# Side-chain swaps in a minibinder against a tRNA-modifying enzyme

The target is tRNA-2-methylthio-N(6)-dimethylallyladenosine synthase from unclassified Candidatus Rokubacteria.

Target sequence: MLLRMNRGYTRARYLELVGEIRDAVPEMAFSTDVIVGFPGETEDDFEETLGMVDRVGYDNVFVFRYSRRPGTPAAAMADQVPDEVKAHRNGRLLEVAERVATERSRRLLGKTLDVLVDGVSKKHASELSGRTRCNRVVNFDGQGRASIGDVTRVRVTEVLPHSLRGTLAAHAEETPCLSK

Starting minibinder: RKYEVEFRLSFNDGGGPFSKTIRVYSSEKIADEALEKFLKIEKKNDFEEVIEKLLEELKKSKNEELKMVLAAIAQLMAEAGGSEGIELSFSFKQ

Modelled complex:
């Protein structure tokens, strides 16, 4: 469950905030943790959670099944969700979350992002690997101009299920020809 | 120097203590600056005003790294949903 306040009021405001953040920082990744099968969760509650994941457009959703812990208030609740229902909700949420995250990542195609170079690419020894400011993995050809520990500008050319691929952006300080 | 920085927002929503985290790459200086701005804002404002003020700071900043970190903090606050006992901290991840 993402929100427990007045449904129409809180969700509408949250979506407005997401929009404002994305307008200001277009490359911002939105991540969240979702627990499925918390005591009292109905099918309607779960469908609402799926709807919010889709409308927010989370870049990552970490899905956890509620696990009863003796001595907690939740463990004493009478409306425990059956394990088979939790497993089914987990699977449905992962499917929606992966589709949404892939669609969001496609919006990065053609964009140039700051990448902290942190290693050699696992796919190609001749490429480097790094992370965007919001911790997305990017693989790219360093072209002998980027080193581990650098922050470099990479234009996204490909979206993969769990990573991005790109090329080094043109050097920003390159002198244009002004003798026109 | 840039690091993977984890911001942690701790809060209590009546069902017990909770925390949420978000990771961004940032310098220590910018992470400290963002935390300082949050603390000044949080001290003087109620929950919804804190988010509004963070967005104002984010929009007027010309530092892209600070904007990203402030945006991450605003996201954490939005997910806390008016909880009590708000406490924000950060740590470096390797």
């Amino acid at each position: 469950m993402l929100l427990r306040m007045n449904r129409g009021y809180t969700r509408a405001r949250y979506l407005e905030l997401v929009g404002e953040i994305r307008d200001a920082v277009p490359e911002m990744a939105f991540s969240t943790d979702v627990i499925v099968g918390f005591p009292g969760e109905t099918e309607d509650d779960f469908e609402e959670t799926l709807g919010m994941v889709d409308r927010v457009g989370y870049d990552n959703v970490f899905v956890f099944r509620y696990s009863r812990r003796p001595g907690t208030p939740a463990a004493a609740m009478a409306d425990q969700v059956p394990d088979e229902v939790k497993a089914h909700r987990n699977g449905r949420l992962l499917e929606v979350a992966e589709r949404v995250a892939t669609e969001r990542s496609r919006r990065l195609l053609g964009k140039t992002l700051d990448v902290l170079v942190d290693g050699v690419s696992k796919k190609h020894a001749s490429e480097l690997s790094g992370r965007t400011r919001c911790n997305r993995v990017v693989n790219f050809d360093g072209q002998g101009r980027a080193s581990i520990g650098d922050v470099t500008r990479v234009r996204v050319t490909e979206v993969l299920p769990h990573s991005l691929r790109g090329t080094l952006a043109a050097h920003a300080e390159e002198t244009p020809c002004l003798s026109k | 120097r840039k690091y993977e920085v984890e911001f942690r927002l701790s809060f209590n929503d009546g069902g017990g203590p909770f925390s949420k985290t978000i990771r961004v790459y940032s310098s220590e200086k910018i992470a400290d600056e963002a935390l300082e701005k949050f603390l000044k804002i949080e001290k003087k404002n109620d929950f919804e005003e804190v988010i509004e003020k963070l967005l104002e700071e984010l929009k007027k900043s010309k530092n892209e790294e600070l904007k990203m970190v402030l945006a991450a903090i605003a996201q954490l606050m939005a997910e806390a949903g008016g909880s009590e006992g708000i406490e924000l901290s950060f740590s470096f991840k390797q």

Every structure and effect described here is a computational prediction, and none comes from a measurement.

(1) The first candidate puts lysine in place of Ala78 in the starting design, our initial parent. Predicted affinity falls sharply. The alanine, on the binder's third helix, rests against target Tyr14, and lysine reaches both Tyr14 and Leu17. A likely cost is the placing of a charge among these largely nonpolar side chains. The parent stays as it is.

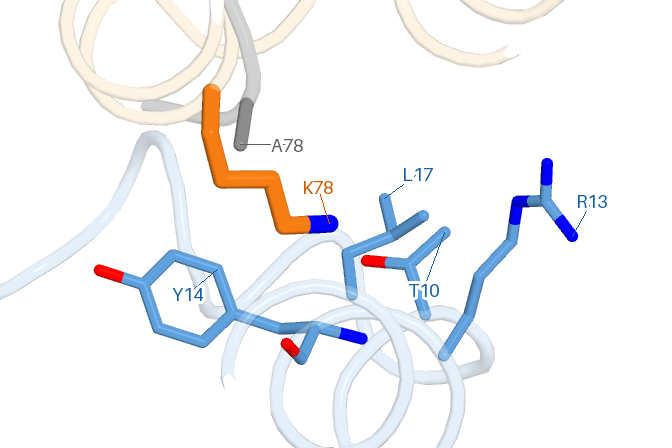
Lysine in place of Ala78 near target Tyr14 and Leu17, with the old side chain gray, the new one orange and target residues blue. Each close-up shows one of several predicted models, with close polar atoms joined by dashes; the text counts only contacts that most of the models share.

(2) With alanine in place of Glu48, on the second helix, predicted affinity is essentially unchanged. The glutamate only grazes target Tyr9, and the alanine only grazes target Gly8, so there seems to be little to lose here in this parent. The swap is not kept.

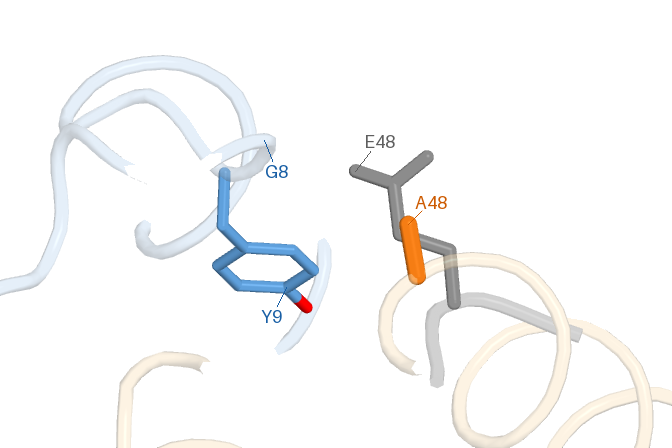
Alanine in place of Glu48, beside target Gly8 and Tyr9.

(3) Proline in place of Leu55 and leucine in place of Ala71 are together expected to hurt badly. In the parent, Leu55 on the second helix lies against target Glu20, and Ala71 on the third meets target Val25. The candidate cannot be placed reliably on the target, so its contacts are unknown. Proline may disrupt its helix, leucine may crowd the interface, or both. Neither is carried forward.

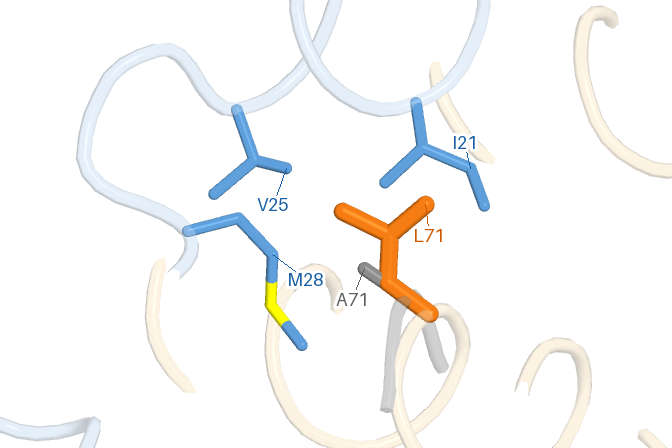
Leucine in place of Ala71, overlaid on the parent's pose, with target Ile21, Val25 and Met28.

(4) Next come two swaps on the third helix, proline in place of Glu64 and lysine in place of Gln75. Predicted affinity holds about level. Proline makes no lasting target contact, but removes a negative charge near target Glu27. Lysine lies against target Met28 and Phe30 and gives up the glutamine's hydrogen bonds to the backbone of target Ala29 and Ser31. Binder Glu65 also gains a salt bridge to target Arg133. Gains and losses may cancel, and the parent is retained.

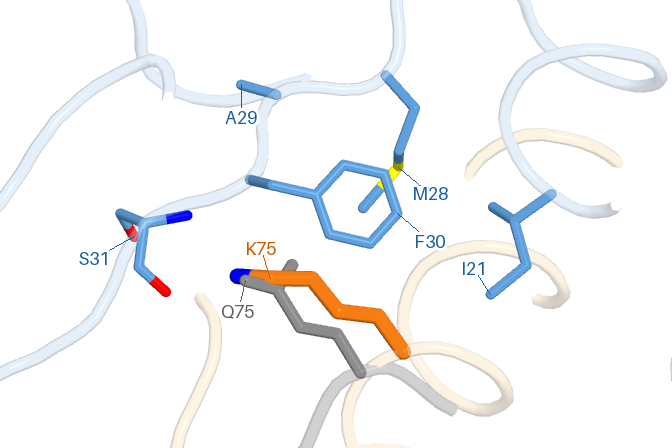
Lysine in place of Gln75, with target Met28, Ala29, Phe30 and Ser31.

(5) Glutamine in place of Val24, on the binder's second strand, is expected to make little difference. The valine hardly reaches target Arg133, whereas glutamine forms a hydrogen bond to that residue's backbone. Such a bond may only repay the cost of taking polar groups out of water. The parent keeps its valine.

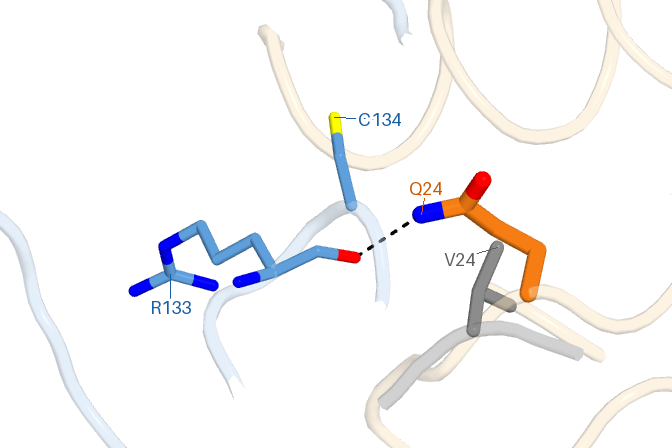
Glutamine in place of binder Val24, next to target Arg133 and Cys134.

(6) This candidate carries phenylalanine in place of Lys67 and leucine in place of Ala74, both on the third helix. Predicted affinity falls. The lysine hydrogen-bonds to the backbone of target Ala24 and touches target Val25, while phenylalanine leans on target Arg133 instead. Leucine keeps the alanine's contact with target Ile21 and adds Met28. The binder shifts, and its Leu58 leaves target Ala24 and Val25. Either the lost bond or the added bulk could be responsible, and both swaps are dropped.

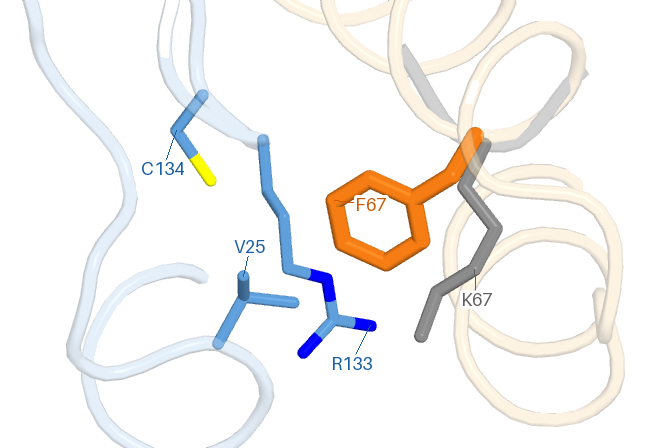
Phenylalanine in place of Lys67, with the parent overlaid on the new pose, near target Val25 and Arg133.

(7) Lysine in place of Ala74, on its own, is expected to reduce affinity greatly. The alanine sits against target Ile21, and with lysine no dependable arrangement of the complex emerges. A long, charged side chain probably fits poorly in this close, nonpolar spot. The parent stands.

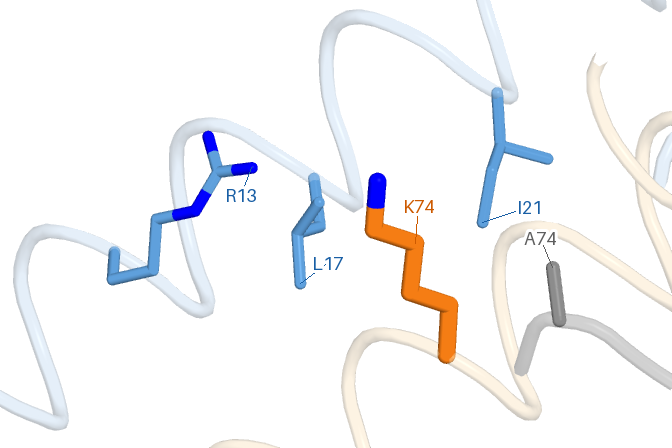
Lysine in place of Ala74, overlaid on the parent's pose, with target Arg13, Leu17 and Ile21.

(8) With glutamate in place of Leu58 and phenylalanine in place of Glu64, predicted affinity falls steeply. The leucine, on the second helix, covers target Ala24 and Val25, of which glutamate touches only Val25. Phenylalanine removes the charge near target Glu27 and settles against target Arg133. Putting a carboxylate on a hydrophobic patch is a plausible cause, though neither swap is tested alone. Both are discarded.

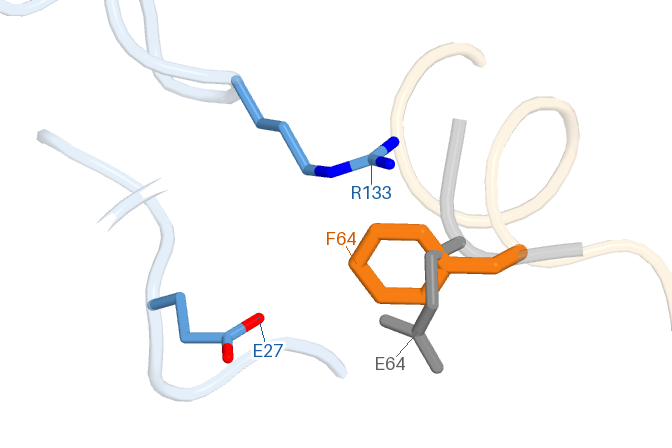
Phenylalanine in place of Glu64, with target Glu27 and Arg133.

(9) Glycine in place of Ala78 leaves predicted affinity about where it is. The alanine's packing against target Tyr14 gives way to glancing contacts with target Asn6, Tyr14 and Leu17. The methyl group apparently contributes little, which suggests that lysine's penalty here comes from what it adds. Alanine stays in the parent.

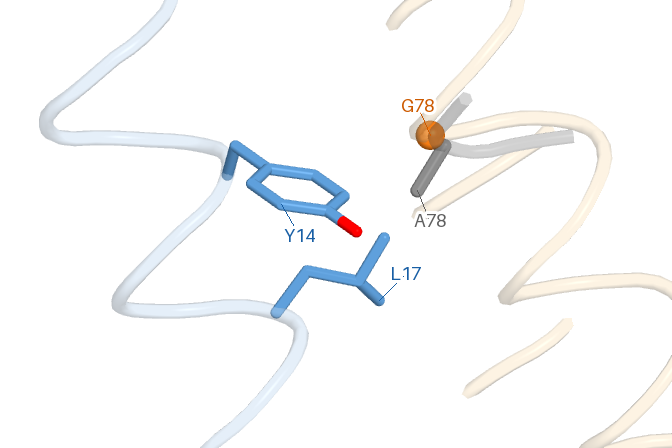
Glycine in place of Ala78, beside target Tyr14 and Leu17.

(10) Tryptophan in place of Ala71, paired with leucine in place of Ala72, is expected to hurt. Where Ala71 meets target Val25, tryptophan spreads over target Leu17, Val18, Ile21, Met28 and Phe30. Binder position 72 goes from brushing target Met28 to having no consistent partner. The binder moves, and its Leu58 loses target Ala24 and Val25. The large ring may win its contacts by displacing the rest of the interface, although the leucine could contribute too. The parent is unchanged.

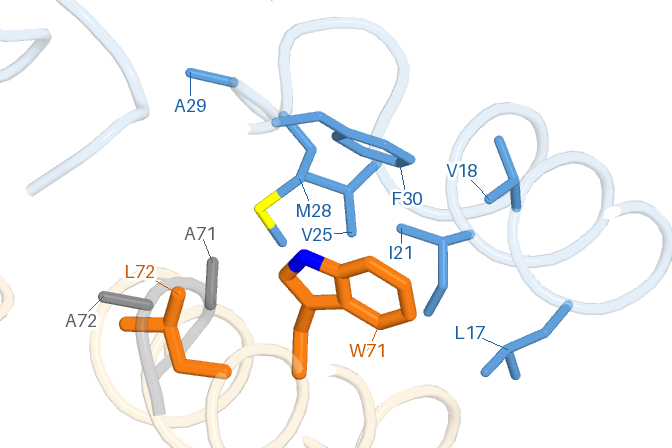
Tryptophan in place of Ala71 and leucine in place of Ala72, with target Ile21, Val25, Met28 and Phe30.

(11) On the first strand, methionine goes in place of Glu4. Predicted affinity rises. The glutamate hydrogen-bonds to target Asn135, whereas methionine lies along target Arg131. Nearby, binder Arg23 now touches target Asn135, and binder Tyr25 gains packing and a hydrogen bond to the backbone of target Asp114. A flexible, nonpolar side chain may suit the hydrocarbon stem of the arginine and help the binder's strands settle. This candidate becomes the parent.

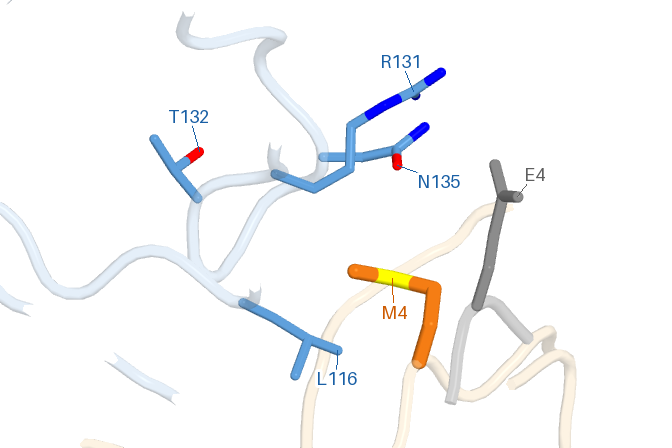
Methionine in place of Glu4, with target Leu116, Arg131 and Asn135.

(12) Isoleucine in place of Ala78 is expected neither to help nor to hurt. In the new parent, alanine already touches target Tyr14 and Leu17, and isoleucine meets the same pair. Since glycine and isoleucine are both tolerated, the trouble with lysine is more likely its charge or length than bulk alone. The swap is not adopted.

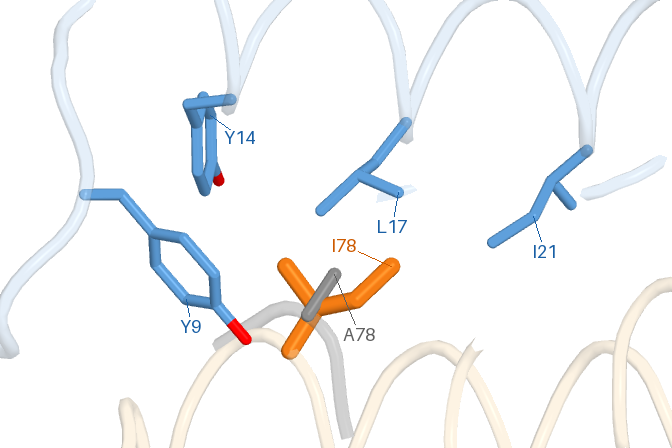
Isoleucine in place of Ala78, near target Tyr14, Leu17 and Ile21.

(13) Arginine in place of Glu48 and asparagine in place of Gln75 are expected to reduce affinity by a wide margin. In this parent, Glu48 forms a salt bridge with target Arg13, while arginine merely skims target Gly8 and Tyr9. Asparagine, one carbon shorter than glutamine, touches target Met28 and Phe30 but lacks the bonds to the backbone of Ala29 and Ser31. Binder Tyr25 also loses target Asp114. Earlier candidates tolerate changes at each position, so the losses may matter in combination. Neither swap is kept.

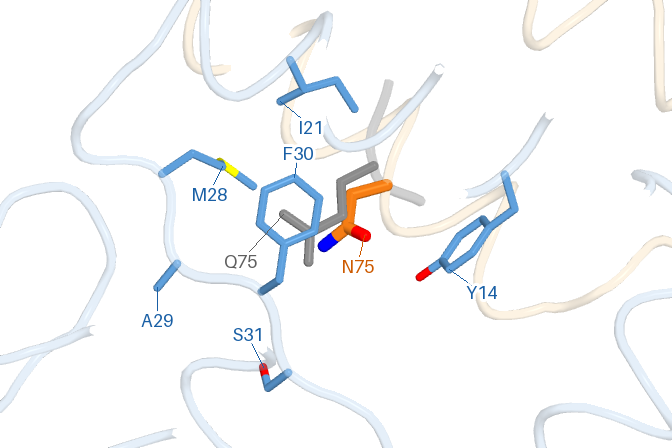
Asparagine in place of Gln75, with target Met28, Ala29, Phe30 and Ser31.

(14) This candidate has methionine in place of Tyr25 and proline in place of Glu64. The pair is expected to enhance affinity. On the second strand, methionine loses the tyrosine's hydrogen bond to target Asp114 but keeps the backbone-to-backbone bond with target Arg133. It still contacts target Asp114, Leu116, Thr132 and Arg133, and adds Val115 and Val151. Neither glutamate nor proline at binder position 64 holds a target contact, though binder Leu58 regains target Val25 and binder Glu79 gains a hydrogen bond to target Tyr14. Broader nonpolar packing, an effect of proline on the third helix, or both could explain the gain. Both swaps pass into the parent.

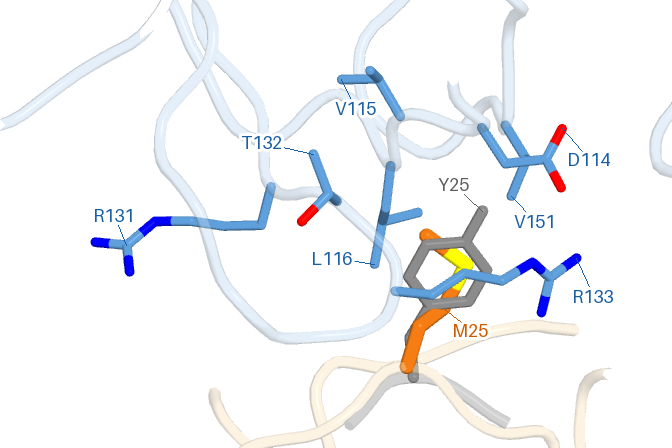
Methionine in place of binder Tyr25, with target Asp114, Val115, Leu116, Arg133 and Val151.

(15) With valine in place of Ile51 and isoleucine in place of Leu55, both on the second helix, predicted affinity scarcely moves. Valine keeps the contact with target Leu17, and isoleucine keeps target Glu20 while adding Ile21. Binder Glu48 loses its salt bridge and binder Leu58 its packing. These similar hydrophobic side chains seem to rearrange the contacts without improving them, and the parent is retained.

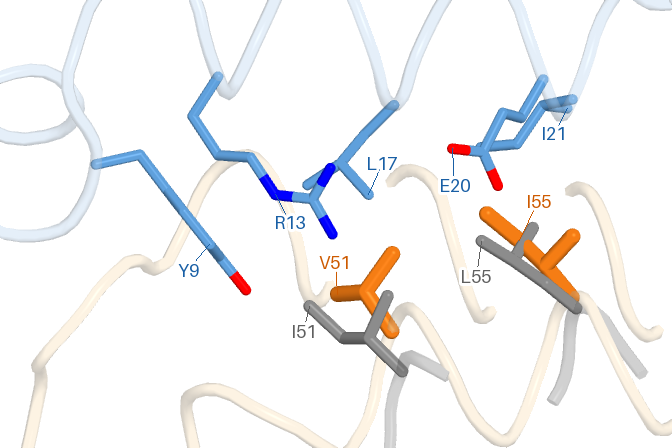
Valine in place of Ile51 and isoleucine in place of Leu55, with target Leu17, Glu20 and Ile21.

The best design is candidate 14, with methionine in place of Glu4, methionine in place of Tyr25 and proline in place of Glu64. Its predicted affinity is far above that of the starting design.

Final sequence: RKYMVEFRLSFNDGGGPFSKTIRVMSSEKIADEALEKFLKIEKKNDFEEVIEKLLEELKKSKNPELKMVLAAIAQLMAEAGGSEGIELSFSFKQ

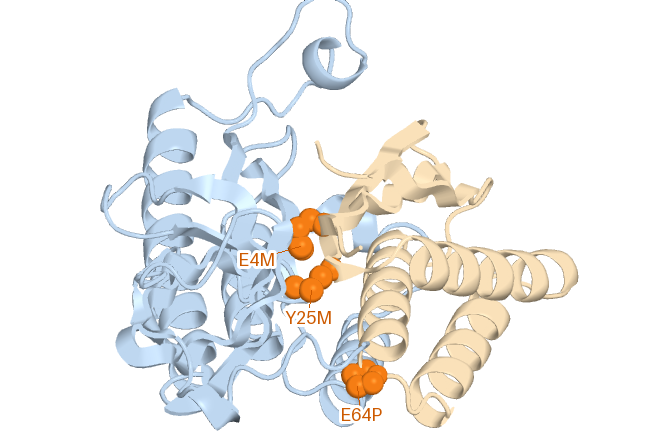
The final complex, with the target pale blue, the binder pale orange and the side chains that differ from the start as orange spheres.

For this target, the predictions favor flexible, nonpolar side chains on the binder's strands. Met4 lies against target Leu116, Arg131 and Asn135, and Met25 reaches target Val115, Leu116 and Val151. Only Met4 is shown to help the prediction alone, since Met25 arrives together with Pro64.

On the binder's helices, the favored design has hydrophobic residues at 51, 55 and 58 and small ones at 71 and 74, facing the target surface around Leu17, Ile21 and Val25. Position 78 accepts glycine, alanine or isoleucine. Polar binder residues surround this core: Gln75 and Glu79 form hydrogen bonds, while Lys20, Glu48, Lys59 and Glu65 pair with target Asp33, Arg13, Glu20 and Arg133, respectively.

The predictions argue most clearly against lysine at binder positions 74 and 78. Paired swaps suggest, less certainly, avoiding bulk at 71 and 74, proline at 55, a charge at 58, and arginine at 48 combined with asparagine at 75.